# Side-chain replacements in a minibinder against ribonuclease HII

The surface covered by this binder, on ribonuclease HII from Bacillota, was a small patch of strand residues bordered by loops and the end of a helix. The 74-residue minibinder lay across it with its first two helices.

Target sequence: MDWLTYEHALYAQGFGTVCGVDEAGRGPLAGPVFAAAVILPRGVMIEGVNDSKKLSEKRREILFDRIRDQALACAVASADEREIAEYNILGASLLAMRRAVSSLQIPAQAALVDGNRDPLLTIPSTCVVRGDARCACIAAASILAKVSRDRYMLELDAKYPQYGFAKHKGYPTRAHYEAILRYGPCPAHRLYFLRNLEEKRKQYAGA

Starting binder sequence: MLDPAVIEGFMEYVYGNGDPRFRAYLAATLMRKLARHGQVTEREGREFFRELVRVREYRDFRRLLRRLLRVAAW

Predicted complex (target, then binder):
Amino acid sequence: MDWLTYEHALYAQGFGTVCGVDEAGRGPLAGPVFAAAVILPRGVMIEGVNDSKKLSEKRREILFDRIRDQALACAVASADEREIAEYNILGASLLAMRRAVSSLQIPAQAALVDGNRDPLLTIPSTCVVRGDARCACIAAASILAKVSRDRYMLELDAKYPQYGFAKHKGYPTRAHYEAILRYGPCPAHRLYFLRNLEEKRKQYAGA
Amino acid sequence: MLDPAVIEGFMEYVYGNGDPRFRAYLAATLMRKLARHGQVTEREGREFFRELVRVREYRDFRRLLRRLLRVAAW
């Protein structure tokens, strides 16, 4: 019952519907930040969600389908690059989380949120550090957010094939920085995240 | 295929929800999922939906749950 301990604690406090919330994509140099919210039936542990070693892209896709099949309700939302520029990455992440929770087909009465930062939701929330490795509904939300963002980045790769988004998903890899230095940024890039670009140019040229 | 724990979890929320919109949504969602898995026929799904949205007494709910589990899996 380690994976259901947090949900059961909220049920014991009288909350009848509990969602798990997580985000994906705070660190990339490009693309939106995504968040997901998931309400699981009471007592349900989705098979495979607790495999903490490694999840391949293929296994995450299988779990994505399984989560959507077994959840009472789930929702995915995002905050785009302009919203990240306007509200910074933390504000955009909170916005994506609020959007995901508010989009649930039934209202959540309480939320379990990955991490240690207050999400500022309109319902009671509890932060769970490393919740994606410890809490069933957070782990489900983590997978929904990650898979949804990865799919978005594949679409972005088709539109801007020169950056390698399909492989690095926008994260700050050497290959990604080298592509930006060669081709310049595209509209999907988070320009503030590129403020160190000249330092990267020197770093890679100094090999 | 939805297993008994998932079916029971849905049913618990359907029975416990006081808002008719959400009760109907959850009942319809469960029946659609069961039909997609071949666990109920279309006719059985409509019959269960009507009963689920109207059940008021816990004893009747438990009877309905047992019947659904029998039809859906075994």

In the starting model, binder helix 1 placed V6, F10 and Y13 against a surface that included target P41, V44 and L72. Helix 2 set F22, Y25 and L26 around target I106, and K33, R36 and H37 around target D69. Each candidate was made from the running best and compared with it. All structures and effects on binding were computed, and none was measured.

## F to H at position 10 and K to L at position 33

The predicted effect of this pair on affinity was strongly detrimental. Binder F10 had rested against target P41, A71 and L72, while K33 had hydrogen-bonded to the backbone of target R68 and D69. The candidate could not be placed reliably. A polar ring in a nonpolar site and the loss of a hydrogen-bond donor were both plausible causes.

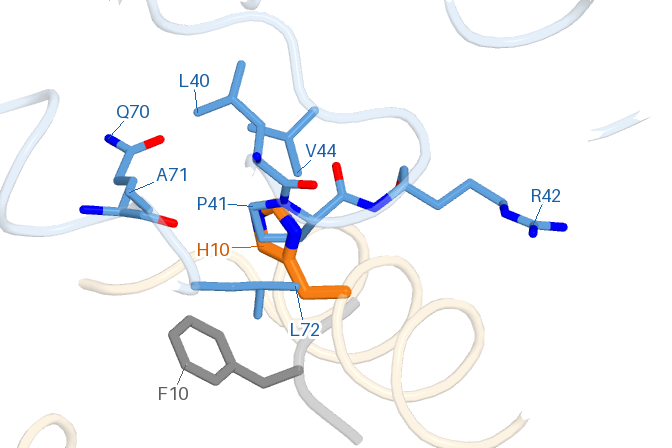
F to H at position 10, overlaid on the earlier pose, with the old side chain gray, the new one orange, and target residues including P41, A71 and L72 blue. These views use one predicted model apiece and draw its polar contacts as dashes; the text goes by what most predictions agree on, which may be fewer bonds.

## K to F at position 33 and H to Y at position 37

This form of the binder was predicted to grip the target far less tightly. Both original helix 2 residues had hydrogen-bonded to target D69, K33 through the target backbone. No dependable pose emerged, but two large aromatics probably suited this polar edge poorly.

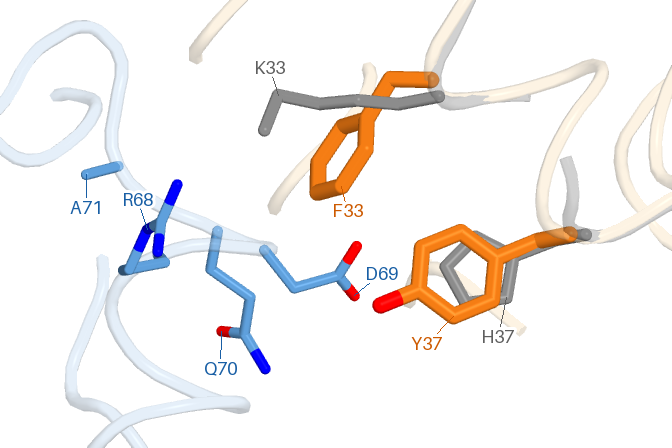
K to F at position 33 and H to Y at position 37, overlaid on the earlier pose beside target R68 and D69.

## Y to L at position 13 and L to W at position 26

Swapping in these residues gave a much weaker predicted binder. Binder Y13 had hydrogen-bonded to the backbone of target G16 and touched T17 and L72, while binder L26 had sat against target L72 and I106. The new arrangement was uncertain, so crowding by tryptophan remained only a possible explanation.

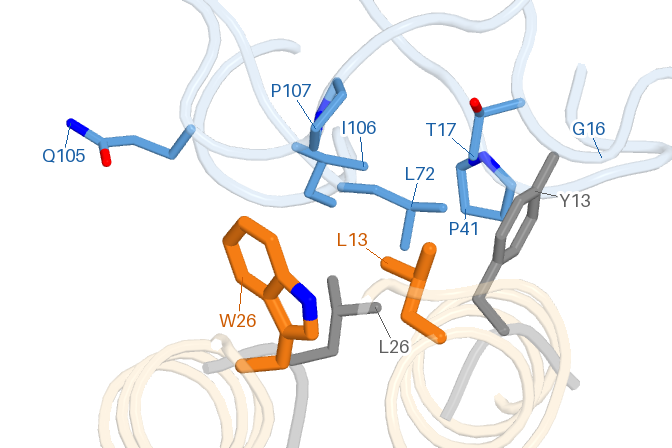
Y to L at position 13 and L to W at position 26, with target G16, T17, L72 and I106.

## Y to I at position 13 and F to Y at position 22

Against the target, this variant was computed to perform far worse than the running best. Isoleucine removed the ring and hydroxyl of binder Y13, and tyrosine added a hydroxyl where F22 had met the nonpolar target residues I106 and P107. The model settled on no reliable complex, and the two effects could not be separated.

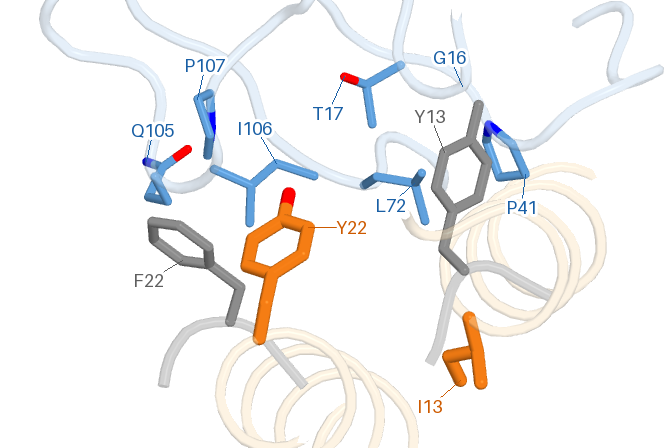
Y to I at position 13 and F to Y at position 22, overlaid on the earlier pose near target G16, L72, I106 and P107.

## V to H at position 6 and H to K at position 37

With these replacements in place, the binder was predicted to underperform the running best by a wide margin. Binder V6 had leaned on target V44 and Q70, and H37 had hydrogen-bonded to target D69. Lysine could in principle pair with that aspartate, but there was no trustworthy pose to show what either new residue did.

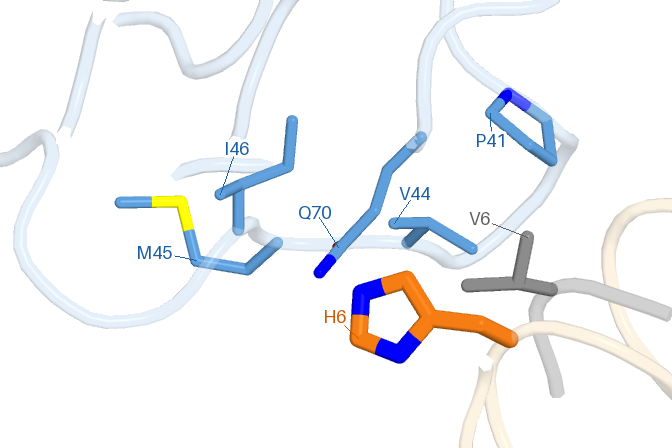
V to H at position 6, near target P41, V44 and Q70.

## Y to F at position 25 and H to Y at position 37

The expected effect on affinity was severely detrimental. Binder Y25 had lain along target Q105 and I106, and phenylalanine removed only its hydroxyl. The docking was again unresolved. Every candidate so far that replaced H37 had fared badly, suggesting that its bond to target D69 mattered, although each carried a second replacement.

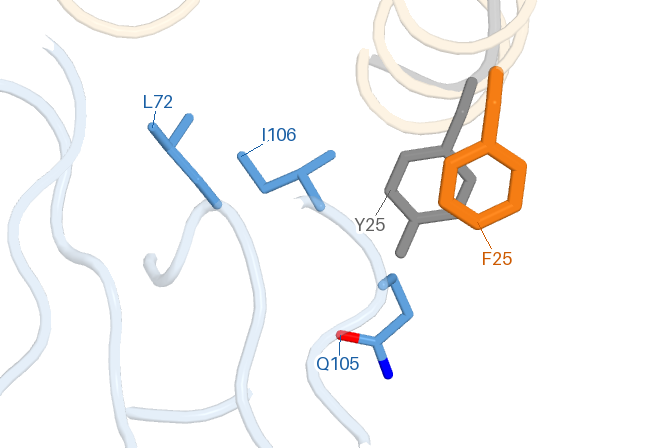
Y to F at position 25, overlaid on the earlier pose with target L72, Q105 and I106.

## Y to S at position 13

The serine form was predicted to grip the target far more tightly, and it became the running best. Binder S13 gave up the tyrosine's contacts with target G16 and T17, stayed against L72, and hydrogen-bonded to the backbone of target R42. Binder G9 also gained a backbone-to-backbone bond with R42, while F10 lost touch with target A71.

The small side chain probably let helix 1 settle closer to the target loop, with its hydroxyl in reach of the backbone. Leucine and isoleucine could not have supplied that bond, though neither had been tested alone.

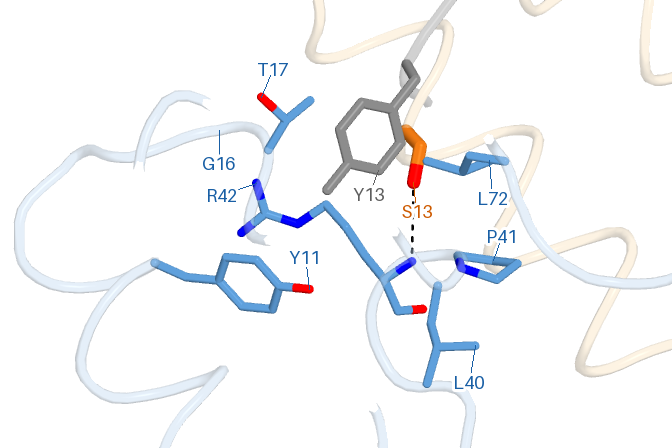
Y to S at position 13, among target G16, T17, R42 and L72.

## L to E at position 2 and F to D at position 22

With these two acids swapped in, the design ended up a far weaker binder in the model. Binder L2, in the opening loop, had only grazed target D69 and Q70, and E2 made no lasting contact. Binder D22 still touched target I106 and P107, but a carboxylate against nonpolar groups was probably costly to strip of water. Binder R36 also lost its salt bridge to target D69, although the backbone of binder M1 gained a bond to that residue.

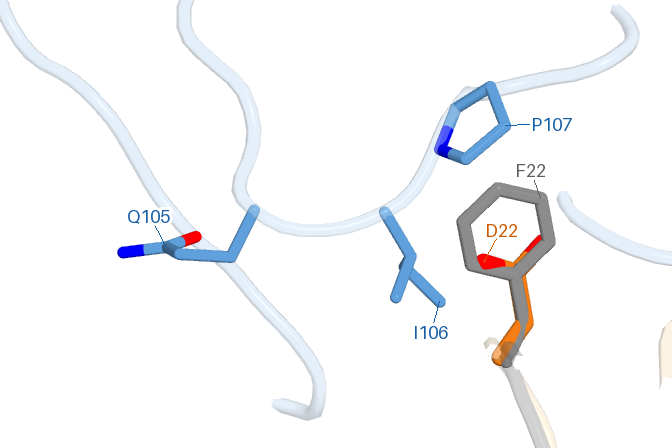
F to D at position 22, beside target Q105, I106 and P107.

## F to L at position 10

The leucine variant was predicted to perform much worse against the target than the running best. Binder L10 reached target P41 and L72, as F10 had, yet binder K33 lost its bond to the target R68 backbone and its packing against D69. Nonpolar character alone was evidently insufficient. The broader ring may have helped seat both helices.

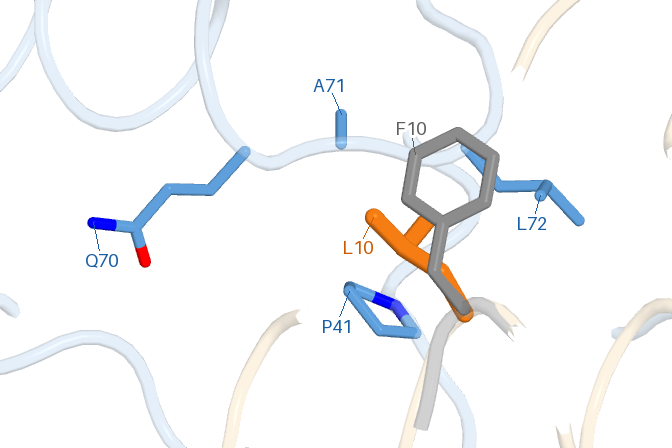
F to L at position 10, with target P41, Q70, A71 and L72.

## D to S at position 3 and A to R at position 5

With this pair in place, the binder outperformed the running best in the prediction, and both replacements were carried forward. Binder A5 had merely brushed target V44, whereas the long R5 side chain hydrogen-bonded to the backbone of target G43. Loop position 3 made no persistent contact before or after. The added bond was a plausible cause, but neither replacement was isolated.

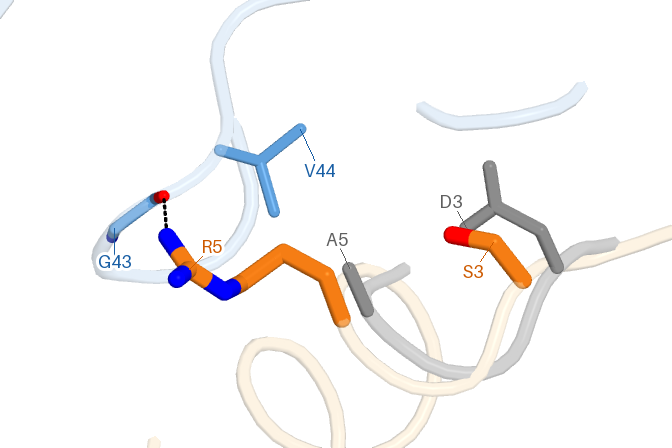
A to R at position 5 and D to S at position 3, with target G43 and V44.

## R to M at position 5 and F to M at position 10

The computed effect of the two methionines on affinity was strongly detrimental. Binder M5 lost the bond to target G43 and only skimmed V44. Binder M10 kept target P41 and L72 and added Q70, so it did not lack neighbors. A flexible chain may have been a poor substitute for a rigid ring, though the lost bond could also have contributed.

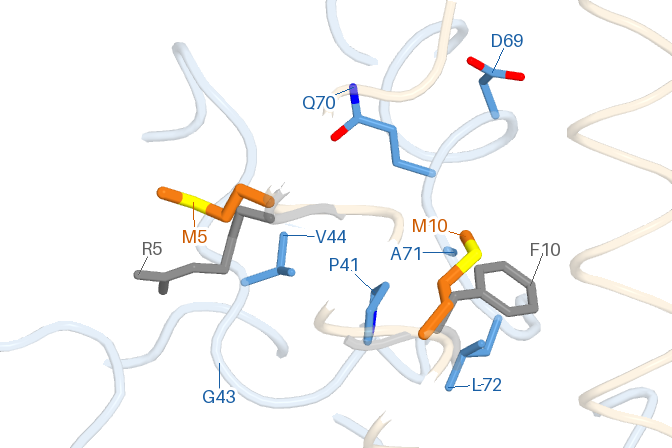
F to M at position 10 and R to M at position 5, near target P41, G43, V44 and L72.

## F to W at position 10 and A to G at position 73

This form was expected to grip the target more tightly, and it became the running best. Binder W10 kept target P41 and L72, regained A71, and hydrogen-bonded to the backbone of target Q70. Tryptophan offers a broad aromatic face together with an NH donor, which appeared to suit a nonpolar site edged by backbone. Binder position 73, in the terminal loop, had no stable contact in either form.

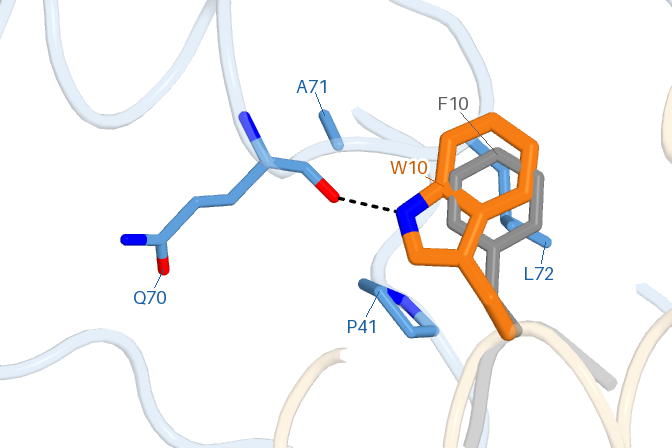
F to W at position 10, against target P41, Q70, A71 and L72.

## W to F at position 10

Swapping phenylalanine back in left a weaker predicted binder. Binder F10 held on to target P41 and L72 but lost A71 and the bond to Q70. Because binder G73 stayed in place, this comparison isolated a benefit from tryptophan, and W10 was retained.

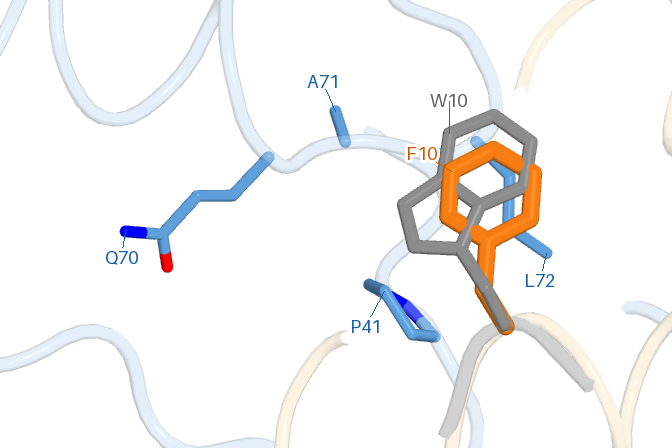
W to F at position 10, with target P41, Q70, A71 and L72.

## W to F at position 10 and Y to Q at position 25

Against the target, this variant was modelled as performing worse than the running best. Binder F10 again lost target A71 and Q70. Binder Q25 stayed against target I106 and traded packing on Q105 for a hydrogen bond to its backbone. The outcome resembled that of phenylalanine alone, so glutamine showed no clear benefit or added cost.

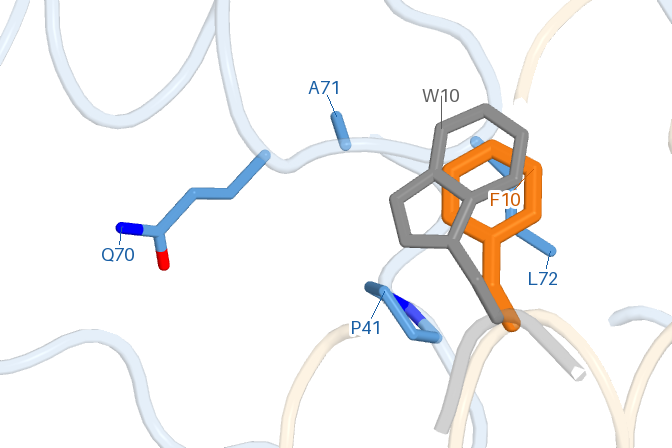
W to F at position 10, beside target P41, Q70, A71 and L72.

## W to F at position 10 and E to L at position 12

With these replacements in place, the binder was expected to underperform the running best. On helix 1, L12 lost the contact that E12 had made with target R42, while binder V6 and H37 gained packing against target V44 and D69, respectively. This time F10 kept target A71 but still lacked the Q70 bond. That fitted a role for the tryptophan NH, although position 12 may have shared in the loss.

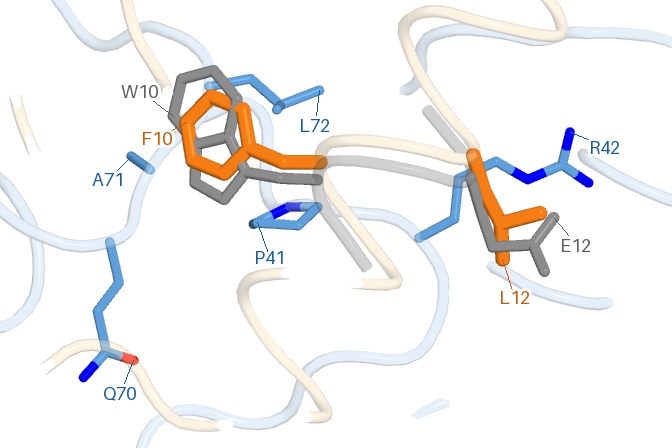
W to F at position 10 and E to L at position 12, near target P41, R42, Q70 and L72.

## Y to R at position 25 and A to I at position 72

The predicted effect on affinity was heavily detrimental. Binder R25 hydrogen-bonded to the backbone of target Q105 but gave up the tyrosine's packing on Q105 and I106. The salt bridge from binder R36 to target D69 also disappeared. Binder position 72, on helix 4, never engaged the target steadily. Glutamine had made a similar bond while keeping I106, so the lost packing and salt bridge were the likelier causes.

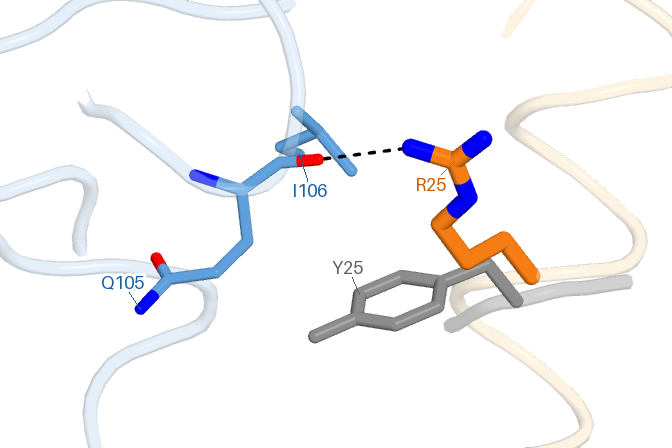
Y to R at position 25, beside target Q105 and I106.

## L to W at position 26 and K to Q at position 33

This form was computed to grip the target much less tightly. Binder W26 kept target L72 and I106 and added T17. Binder Q33 hydrogen-bonded to both the backbone and side chain of target D69, but lost the bond to R68. The contacts did not readily explain so large a drop. Crowding at position 26 and the loss of positive charge beside the aspartate were both possible.

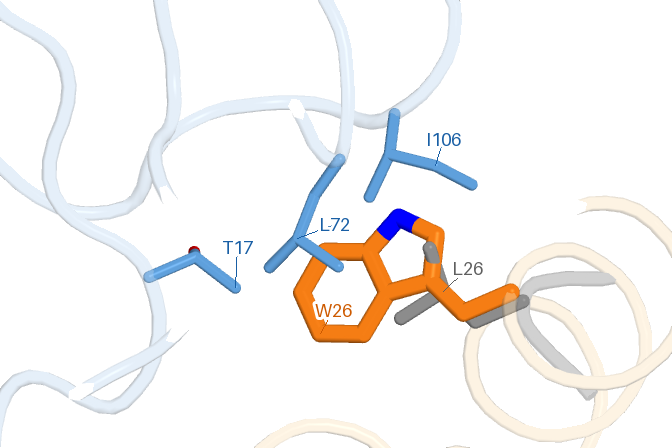
L to W at position 26, with target T17, L72 and I106.

## The final design and what the target favored

The best design overall was the candidate that introduced W10 and G73, which also carried S13, S3 and R5. It was predicted to bind far better than the start, and its interface was modelled with confidence.

Final binder sequence: MLSPRVIEGWMESVYGNGDPRFRAYLAATLMRKLARHGQVTEREGREFFRELVRVREYRDFRRLLRRLLRVAGW

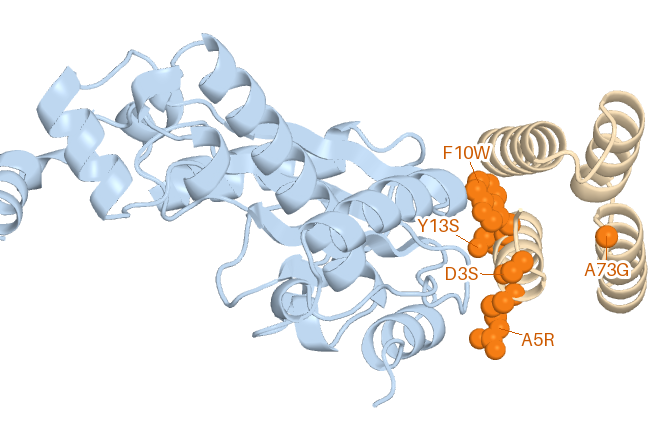
The final complex, with the target pale blue, the binder pale orange, and side chains that differ from the start as orange spheres.

On helix 1, the predictions favored a large aromatic at position 10, preferably tryptophan, covering target P41, A71 and L72 and bonding to the Q70 backbone. At position 13 they favored a small hydrogen-bonding residue, serine, which joined binder G9 in engaging the target R42 backbone. These preferences had the firmest support, coming from single replacements. Binder V6 and E12 added packing against target Q70 and R42. The case for R5 was weaker, since its bond to target G43 was not among the final contacts.

On helix 2, the predictions favored keeping the aromatic and nonpolar F22, Y25 and L26 around target I106, and the basic or hydrogen-bonding K33, R36 and H37 around target D69. They argued against leucine at position 10 and, on the less direct evidence of paired replacements, against histidine or methionine there, charges at positions 22 and 25, tryptophan at position 26, and replacing K33 or H37.